# Side chains at a nanobody's interface with a Kyrpidia protein

The target was a Kyrpidia protein annotated as containing a type I restriction enzyme R protein N-terminal domain, and this sequence may be just one domain of it.

Target sequence: MKMFRPDFYVVRKRVEKSLNMLIRNDIYLFEIDVHERTIAHRLAVYLEKEFSSWNIDCEYNRNGYNPKLINLGSRGERRAYPDIIIHHRGTSSNLLAIEMKKLPTQVDPETDKDKLKQYIRHLDYKFGLFLLLSTSIPGCGISEIEWFDEHGRTLS

The binder was a nanobody, numbered here sequentially rather than by an antibody scheme.

Starting sequence: QVQLAESGGGLVQAGGSLRLSCAASGRDFKMSNMGWFRQAPGKERDFVAGIILVLNTSYYADSVKGRFTITRDNYKNTLYLQMDSLKPEDTAVYYCKGLSKNLKTREYSDVWGQGTLVTVSS

Co-folded model of the target and the binder:
């Protein structure tokens, strides 16, 4: 049974509140250039408060009971799981997939957005969110926010 | 090339106020996170205030919290620092810093202004 999935305005508002708490409480982690996983953990804590009827998971590699795999050309399948997802475990009820990328990077952030769009489409996520992080002393924080609908189209 | 230019510095008595401006100019750029820093004579450059533009969220060093306010004009590439209840300890050269995105190459780089002197007399 697919559970009710709130609309974009509701989801964005709750996520933005969580992002504001991340900046307010944890900007130090950006300043000292911690691994993306550390930042993702803190954000997930704030998201749990805003999405209390949902499961918030980091680097989750299942869709229901099956591994989440994306086939990428001649090498066969490759794991592709976002930094954070909002879903109901063990169901097909998938609300939001969040991908984070830290500057500086040798990889074009558009590559990460393309993977997120593929993930959303293949696994029926209602929304996708890309966050570009800047971690350095000072001027650190969140540099880009880009939302996607279930078809990979930019929402804002 | 993106350039940042600070203005609004000067001499003010303790308890007074100043408003600093930082104007960004150049071609094919978009400013991202921005902030203010200061350097007193013989000291290291210290963080003062920052703003996360995509969230319109500000954060401050403890020493200025409640006295300074960072803002940005949404239609200009201009950053402001309102400084109230100034103390002699606030005397420093104030620098604007931003993270700039080159819209043609999509590369990010740090940009610093040249600074503006603020002197707070007792």

The site on the target comprised a helix bearing Leu19, Asn20 and Ile23, a loop from Ile137 to Cys140, and strands carrying Leu103, Leu132, Ser134 and Gly141 through Ile145. The binder's CDR2 lay against the helix and a strand, while CDR1 and CDR3 met the loop and strands.

The structures were all models, so every effect on binding you will meet here is a prediction rather than a measurement. Each step made one mutation in the reference, meaning the best design up to that point.

## Step 1: Asn33Pro

Predicted binding after Asn33Pro, in CDR1, remained comparable. The asparagine had hydrogen-bonded to the target's Ser134 and Gly139 backbone. Proline could not donate those bonds, but its ring rested against target Ser134, Gly139 and Cys140, and the binder's Ser32 rearranged its own hydrogen bonds. Close fit may have made up for the polar contacts. The starting design stayed the reference.

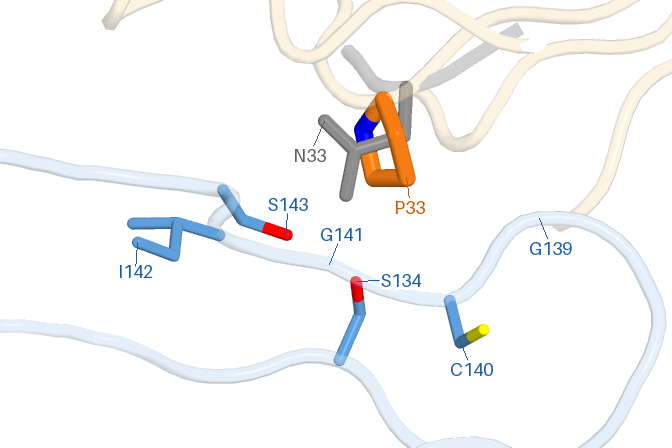
Asn33Pro beside target Ser134 and Gly139 through Ser143, with the old side chain gray, the new one orange and target residues blue. These views use one predicted model apiece and draw its polar contacts as dashes; the description keeps to bonds found in a majority of the models.

## Step 2: Thr57Ile

Relative to the reference, Thr57Ile in CDR2 gave an equivalent binder in the model. Threonine had hydrogen-bonded to Asn20 and touched Ile23 on the target helix. Isoleucine, similarly branched but without a hydroxyl, leaned on both, suggesting that the hydrogen bond was replaceable. Threonine was retained.

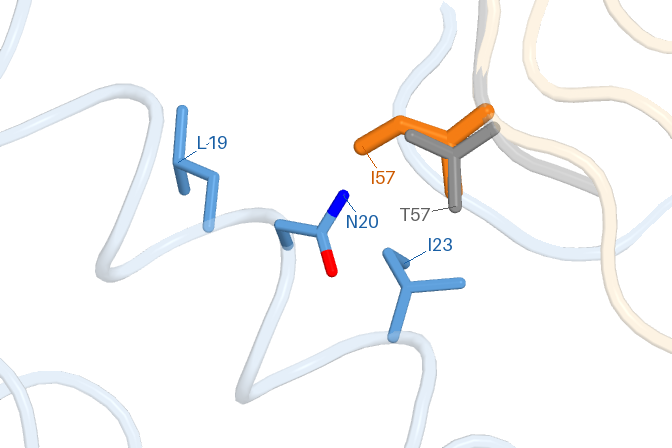
Thr57Ile with target Leu19, Asn20 and Ile23.

## Step 3: Tyr108Leu

The Tyr108Leu variant's predicted engagement with the target faded sharply. This CDR3 tyrosine had spanned target Leu103, Leu132 and Ser143 and hydrogen-bonded to Glu144. Leucine reached only Leu103, and the binder's Ser32 and Lys97 also lost hydrogen bonds. A greasy side chain alone was apparently not enough, and the mutation was dropped.

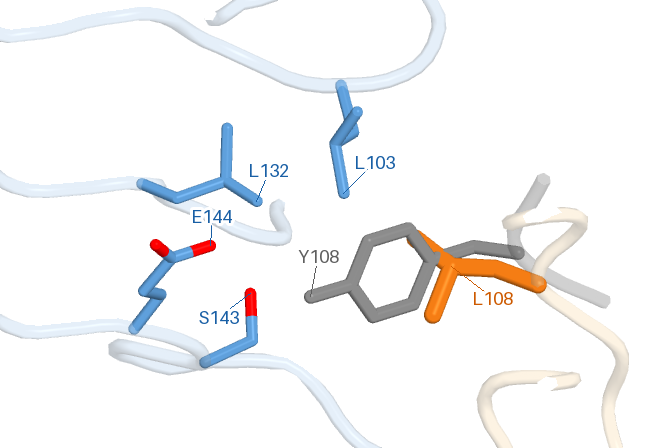
Tyr108Leu with target Leu103, Leu132, Ser143 and Glu144.

## Step 4: Ser32Thr

Computed binding under Ser32Thr, in CDR1, was preserved. Serine's hydrogen bond to target Ser143 became a simple contact, while the binder's neighboring Asn33 picked up a bond to that same residue. The exchange may have evened things out, and the reference did not change.

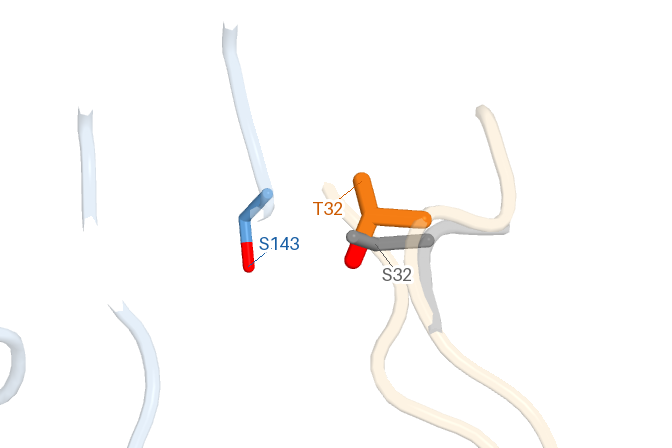
Ser32Thr with target Ser143.

## Step 5: Ile52Val

Predicted binding with Ile52Val improved. In CDR2, isoleucine had sat against target Ile23, Gly141 and Ile142. Valine, one carbon smaller, kept the isoleucine contacts and gave up Gly141, while the binder's Asn33 gained a hydrogen bond to the target's Cys140 backbone. Perhaps the smaller side chain let the surfaces settle together more comfortably. This variant became the reference.

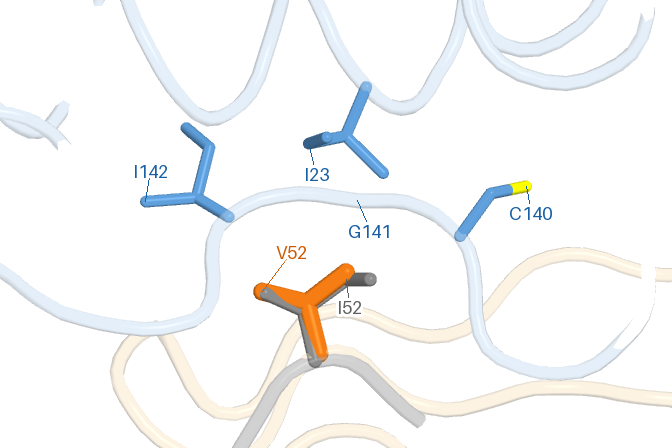
Ile52Val with target Ile23, Cys140, Gly141 and Ile142.

## Step 6: Tyr108Asp

Modeled binding after Tyr108Asp deteriorated severely. Like leucine, aspartate touched only target Leu103, giving up Leu132, Ser143 and Glu144. The salt bridge from the binder's Lys101 to target Glu144 disappeared too, as did hydrogen bonds from the binder's Ser32 and Asn33. A negative charge near leucines and a glutamate was probably unwelcome, but short reach was what both replacements shared. Tyrosine stayed.

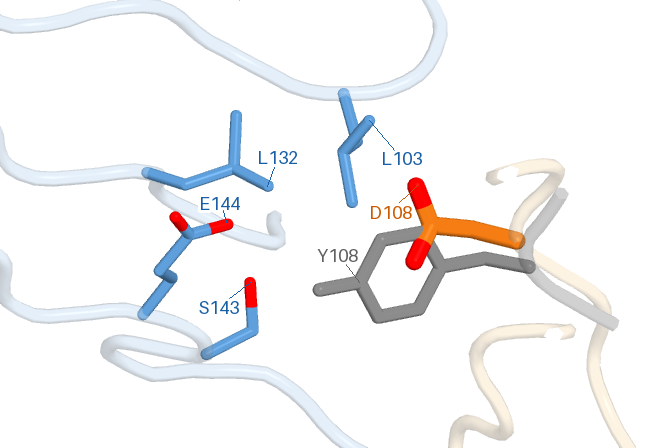
Tyr108Asp with target Leu103, Leu132, Ser143 and Glu144.

## Step 7: Tyr108Phe

Tyr108Phe made the nanobody, by prediction, an equivalent binder to the reference. Removing the hydroxyl ended the hydrogen bond to target Glu144, yet the ring still lay against Leu103, Leu132 and Glu144 itself. Set this beside leucine and aspartate, and the broad aromatic ring looked like the part that mattered. With no clear gain, the mutation was not adopted.

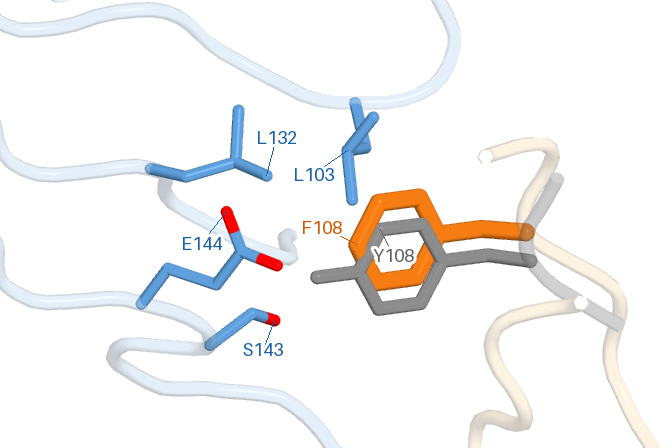
Tyr108Phe with target Leu103, Leu132, Ser143 and Glu144.

## Step 8: Leu99Phe

The Leu99Phe variant's engagement with the target was predicted to intensify. This CDR3 leucine had only grazed target Leu103, Ser134, Gly139 and Ser143. Phenylalanine settled against Leu103, Ser134 and Ile137, although the binder's Val54 lost touch with target Ser143. The larger ring plausibly filled a partly hydrophobic space that leucine had left loose. Phe99 joined Val52 in the new reference.

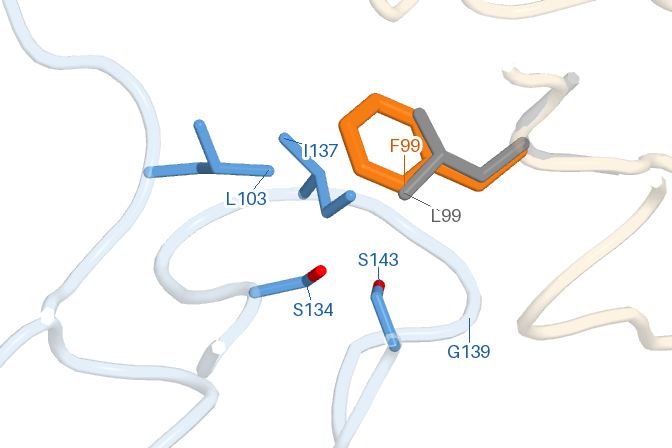
Leu99Phe with target Leu103, Ser134, Ile137, Gly139 and Ser143.

## Step 9: Asn33Leu

Computed binding under Asn33Leu was improved. In the current reference, asparagine had hydrogen-bonded to the target's Gly139 backbone and touched Gly139, Cys140 and Gly141. Leucine gave up Gly139 and lay against Cys140 and Gly141, while the binder's Thr57 gained contact with target Asn20.

Why might losing a hydrogen bond help? A polar group must shed water to enter an interface, so its bonds may bring little net benefit, whereas burying a nonpolar group is usually favorable. Proline had already hinted that polarity was optional here, and leucine perhaps fitted better. Leu33 was carried forward.

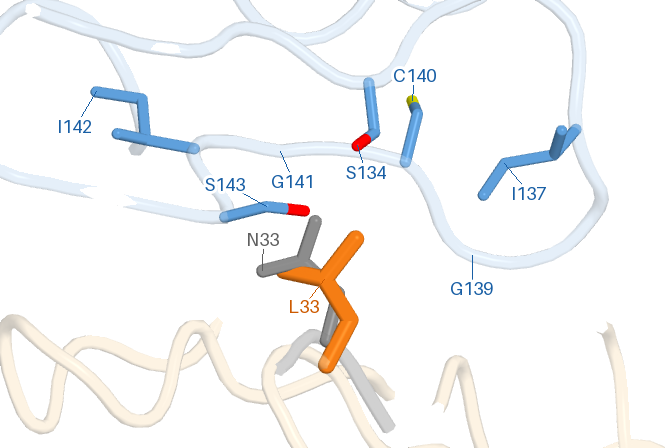
Asn33Leu with target Ser134, Ile137 and Gly139 through Ser143.

## Step 10: Arg106His

Predicted binding with Arg106His held. The CDR3 arginine had formed a salt bridge with the target's Asp108, and the shorter histidine found no lasting partner. That bridge seemed to contribute little, as often happens when water competes for the charges. The reference kept arginine.

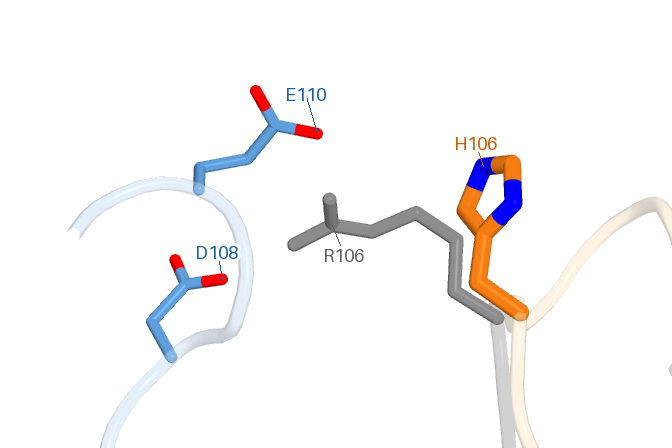
Arg106His with target Asp108 and Glu110.

## Step 11: Arg106Phe

Modeled binding after Arg106Phe remained comparable. Phenylalanine also gave up the bridge to target Asp108 and made no persistent contact in its place. Since it could carry no charge, it strengthened the inference that the bridge was dispensable. This mutation was also set aside.

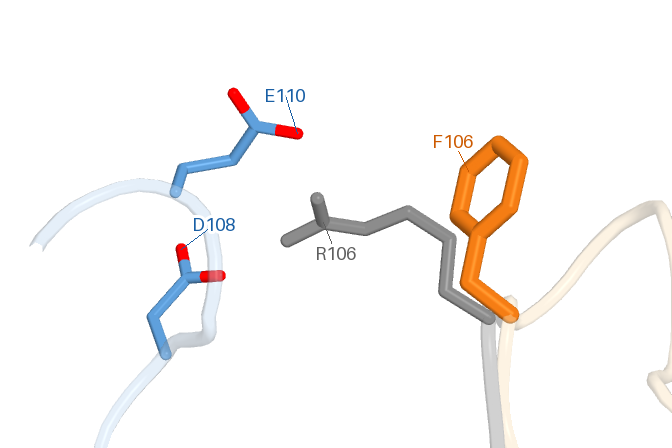
Arg106Phe with target Asp108 and Glu110.

## Step 12: Thr57Asn

Relative to the reference, Thr57Asn gave a poorer predicted binder. Threonine by now touched target Asn20, Ile23 and Arg24, and hydrogen-bonded to Asn20. Asparagine bonded to both the side chain and backbone of Asn20, but let go of Ile23 and Arg24. Recall that isoleucine had kept Ile23 and been tolerated. Nonpolar contact with the helix thus seemed worth more than extra hydrogen bonding, and threonine remained.

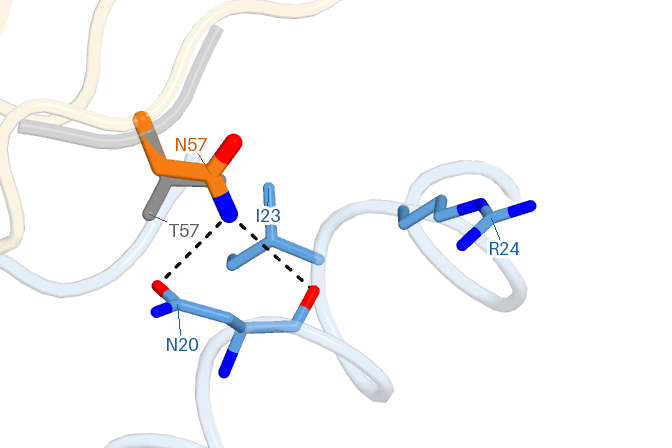
Thr57Asn with target Asn20, Ile23 and Arg24.

## Step 13: Val54Ile

The Val54Ile variant's computed engagement remained steady. In CDR2, valine had touched target Ile142 and Ile145, whereas isoleucine touched only Ile145. The extra carbon bought no new partner, and the contacts did not explain why losing Ile142 had no clear cost. Valine was kept.

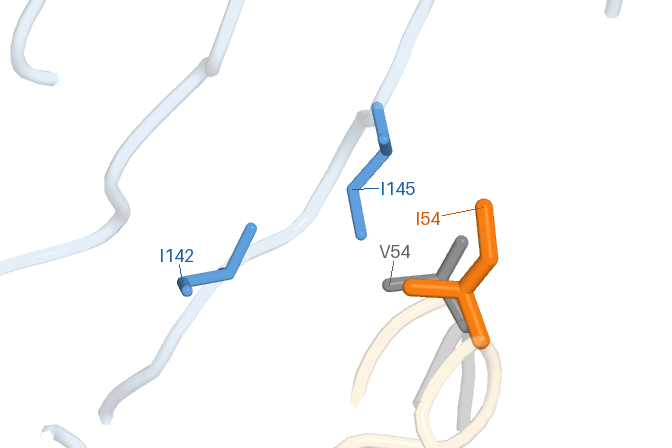
Val54Ile with target Ile142 and Ile145.

## Step 14: Leu33Gly

Predicted binding under Leu33Gly was greatly impaired. Leucine had covered target Cys140 and Gly141, but glycine merely brushed Gly139, and the binder's Thr57 lost its close fit against target Asn20. Asparagine, proline and leucine had all placed some bulk against this loop. Glycine probably left a gap and may also have loosened CDR1. The reference kept Leu33.

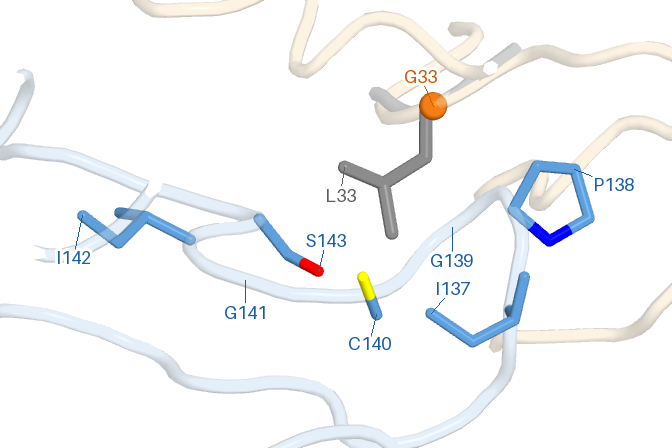
Leu33Gly with target Ile137 through Ser143.

## Step 15: Tyr108Phe

Modeled binding with Tyr108Phe held, this time in a binder carrying Phe99 and Leu33. The hydrogen bond to target Glu144 vanished, while the ring kept its contacts with Leu103, Leu132, Ser143 and Glu144. The hydroxyl again appeared optional, and the reference was unchanged.

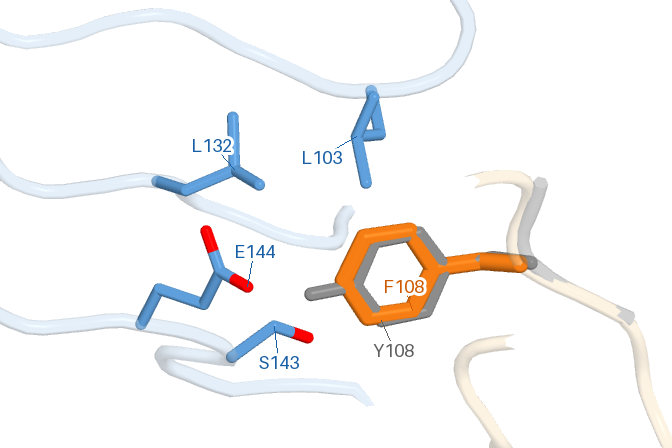
Tyr108Phe with target Leu103, Leu132, Ser143 and Glu144.

## Step 16: Lys97Glu

Predicted binding after Lys97Glu deteriorated steeply. At the base of CDR3, lysine had hydrogen-bonded to the backbone of target Pro138. Glutamate still touched the proline but lost the bond, and the binder's Thr57 again fitted less closely against target Asn20. A backbone carbonyl suits a positive donor and disfavors a carboxylate, which may explain the loss, though this mutation could not separate charge from hydrogen bonding. Lysine stayed.

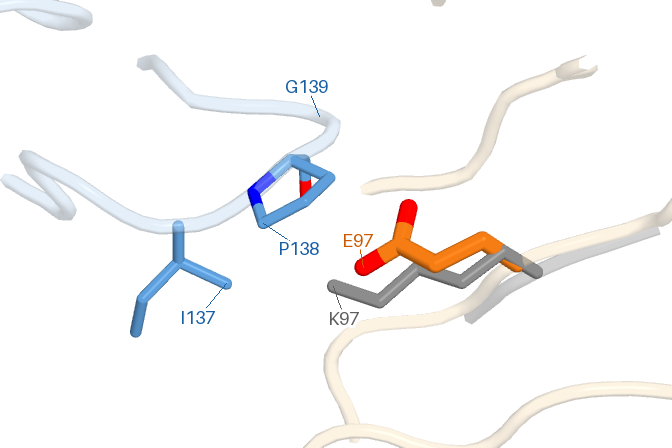
Lys97Glu with target Ile137, Pro138 and Gly139.

## The resulting design

The best design was the reference from step 9, combining Ile52Val, Leu99Phe and Asn33Leu. It was predicted to bind far better than the starting nanobody, and its interface was modeled with confidence.

Final sequence: QVQLAESGGGLVQAGGSLRLSCAASGRDFKMSLMGWFRQAPGKERDFVAGIVLVLNTSYYADSVKGRFTITRDNYKNTLYLQMDSLKPEDTAVYYCKGFSKNLKTREYSDVWGQGTLVTVSS

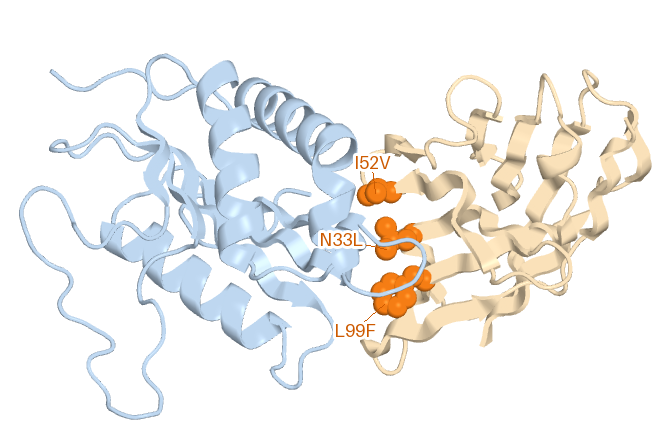
The whole final complex, with the target pale blue, the binder pale orange and side chains differing from the start as orange spheres.

## What this target wanted from a binder

The predictions favored well-fitted nonpolar side chains over additional polar contacts. On the target's strands and loop, that meant an aromatic ring at binder position 108 to span Leu103 and Leu132, phenylalanine at 99 to reach Leu103, Ser134 and Ile137, and leucine at 33 to cover Cys140 and Gly141. Bigger was not always better, since valine at 52 was preferred to isoleucine against target Ile23 and Ile142. At binder position 57, threonine or isoleucine maintained contact with the helix.

Among the charged residues tested, the models favored keeping the binder's Lys97 against the target loop's backbone, while Arg106 was replaceable. Conservative changes at binder positions 32 and 54 made little difference. The binder's Leu55, Tyr59 and Lys101, and its framework Phe37, Phe47 and Trp112, also touched the target but went untested.

What the predictions argued against was leucine or aspartate at binder position 108, glycine at 33, glutamate at 97, and an asparagine at 57 that traded contact with target Ile23 for more hydrogen bonding.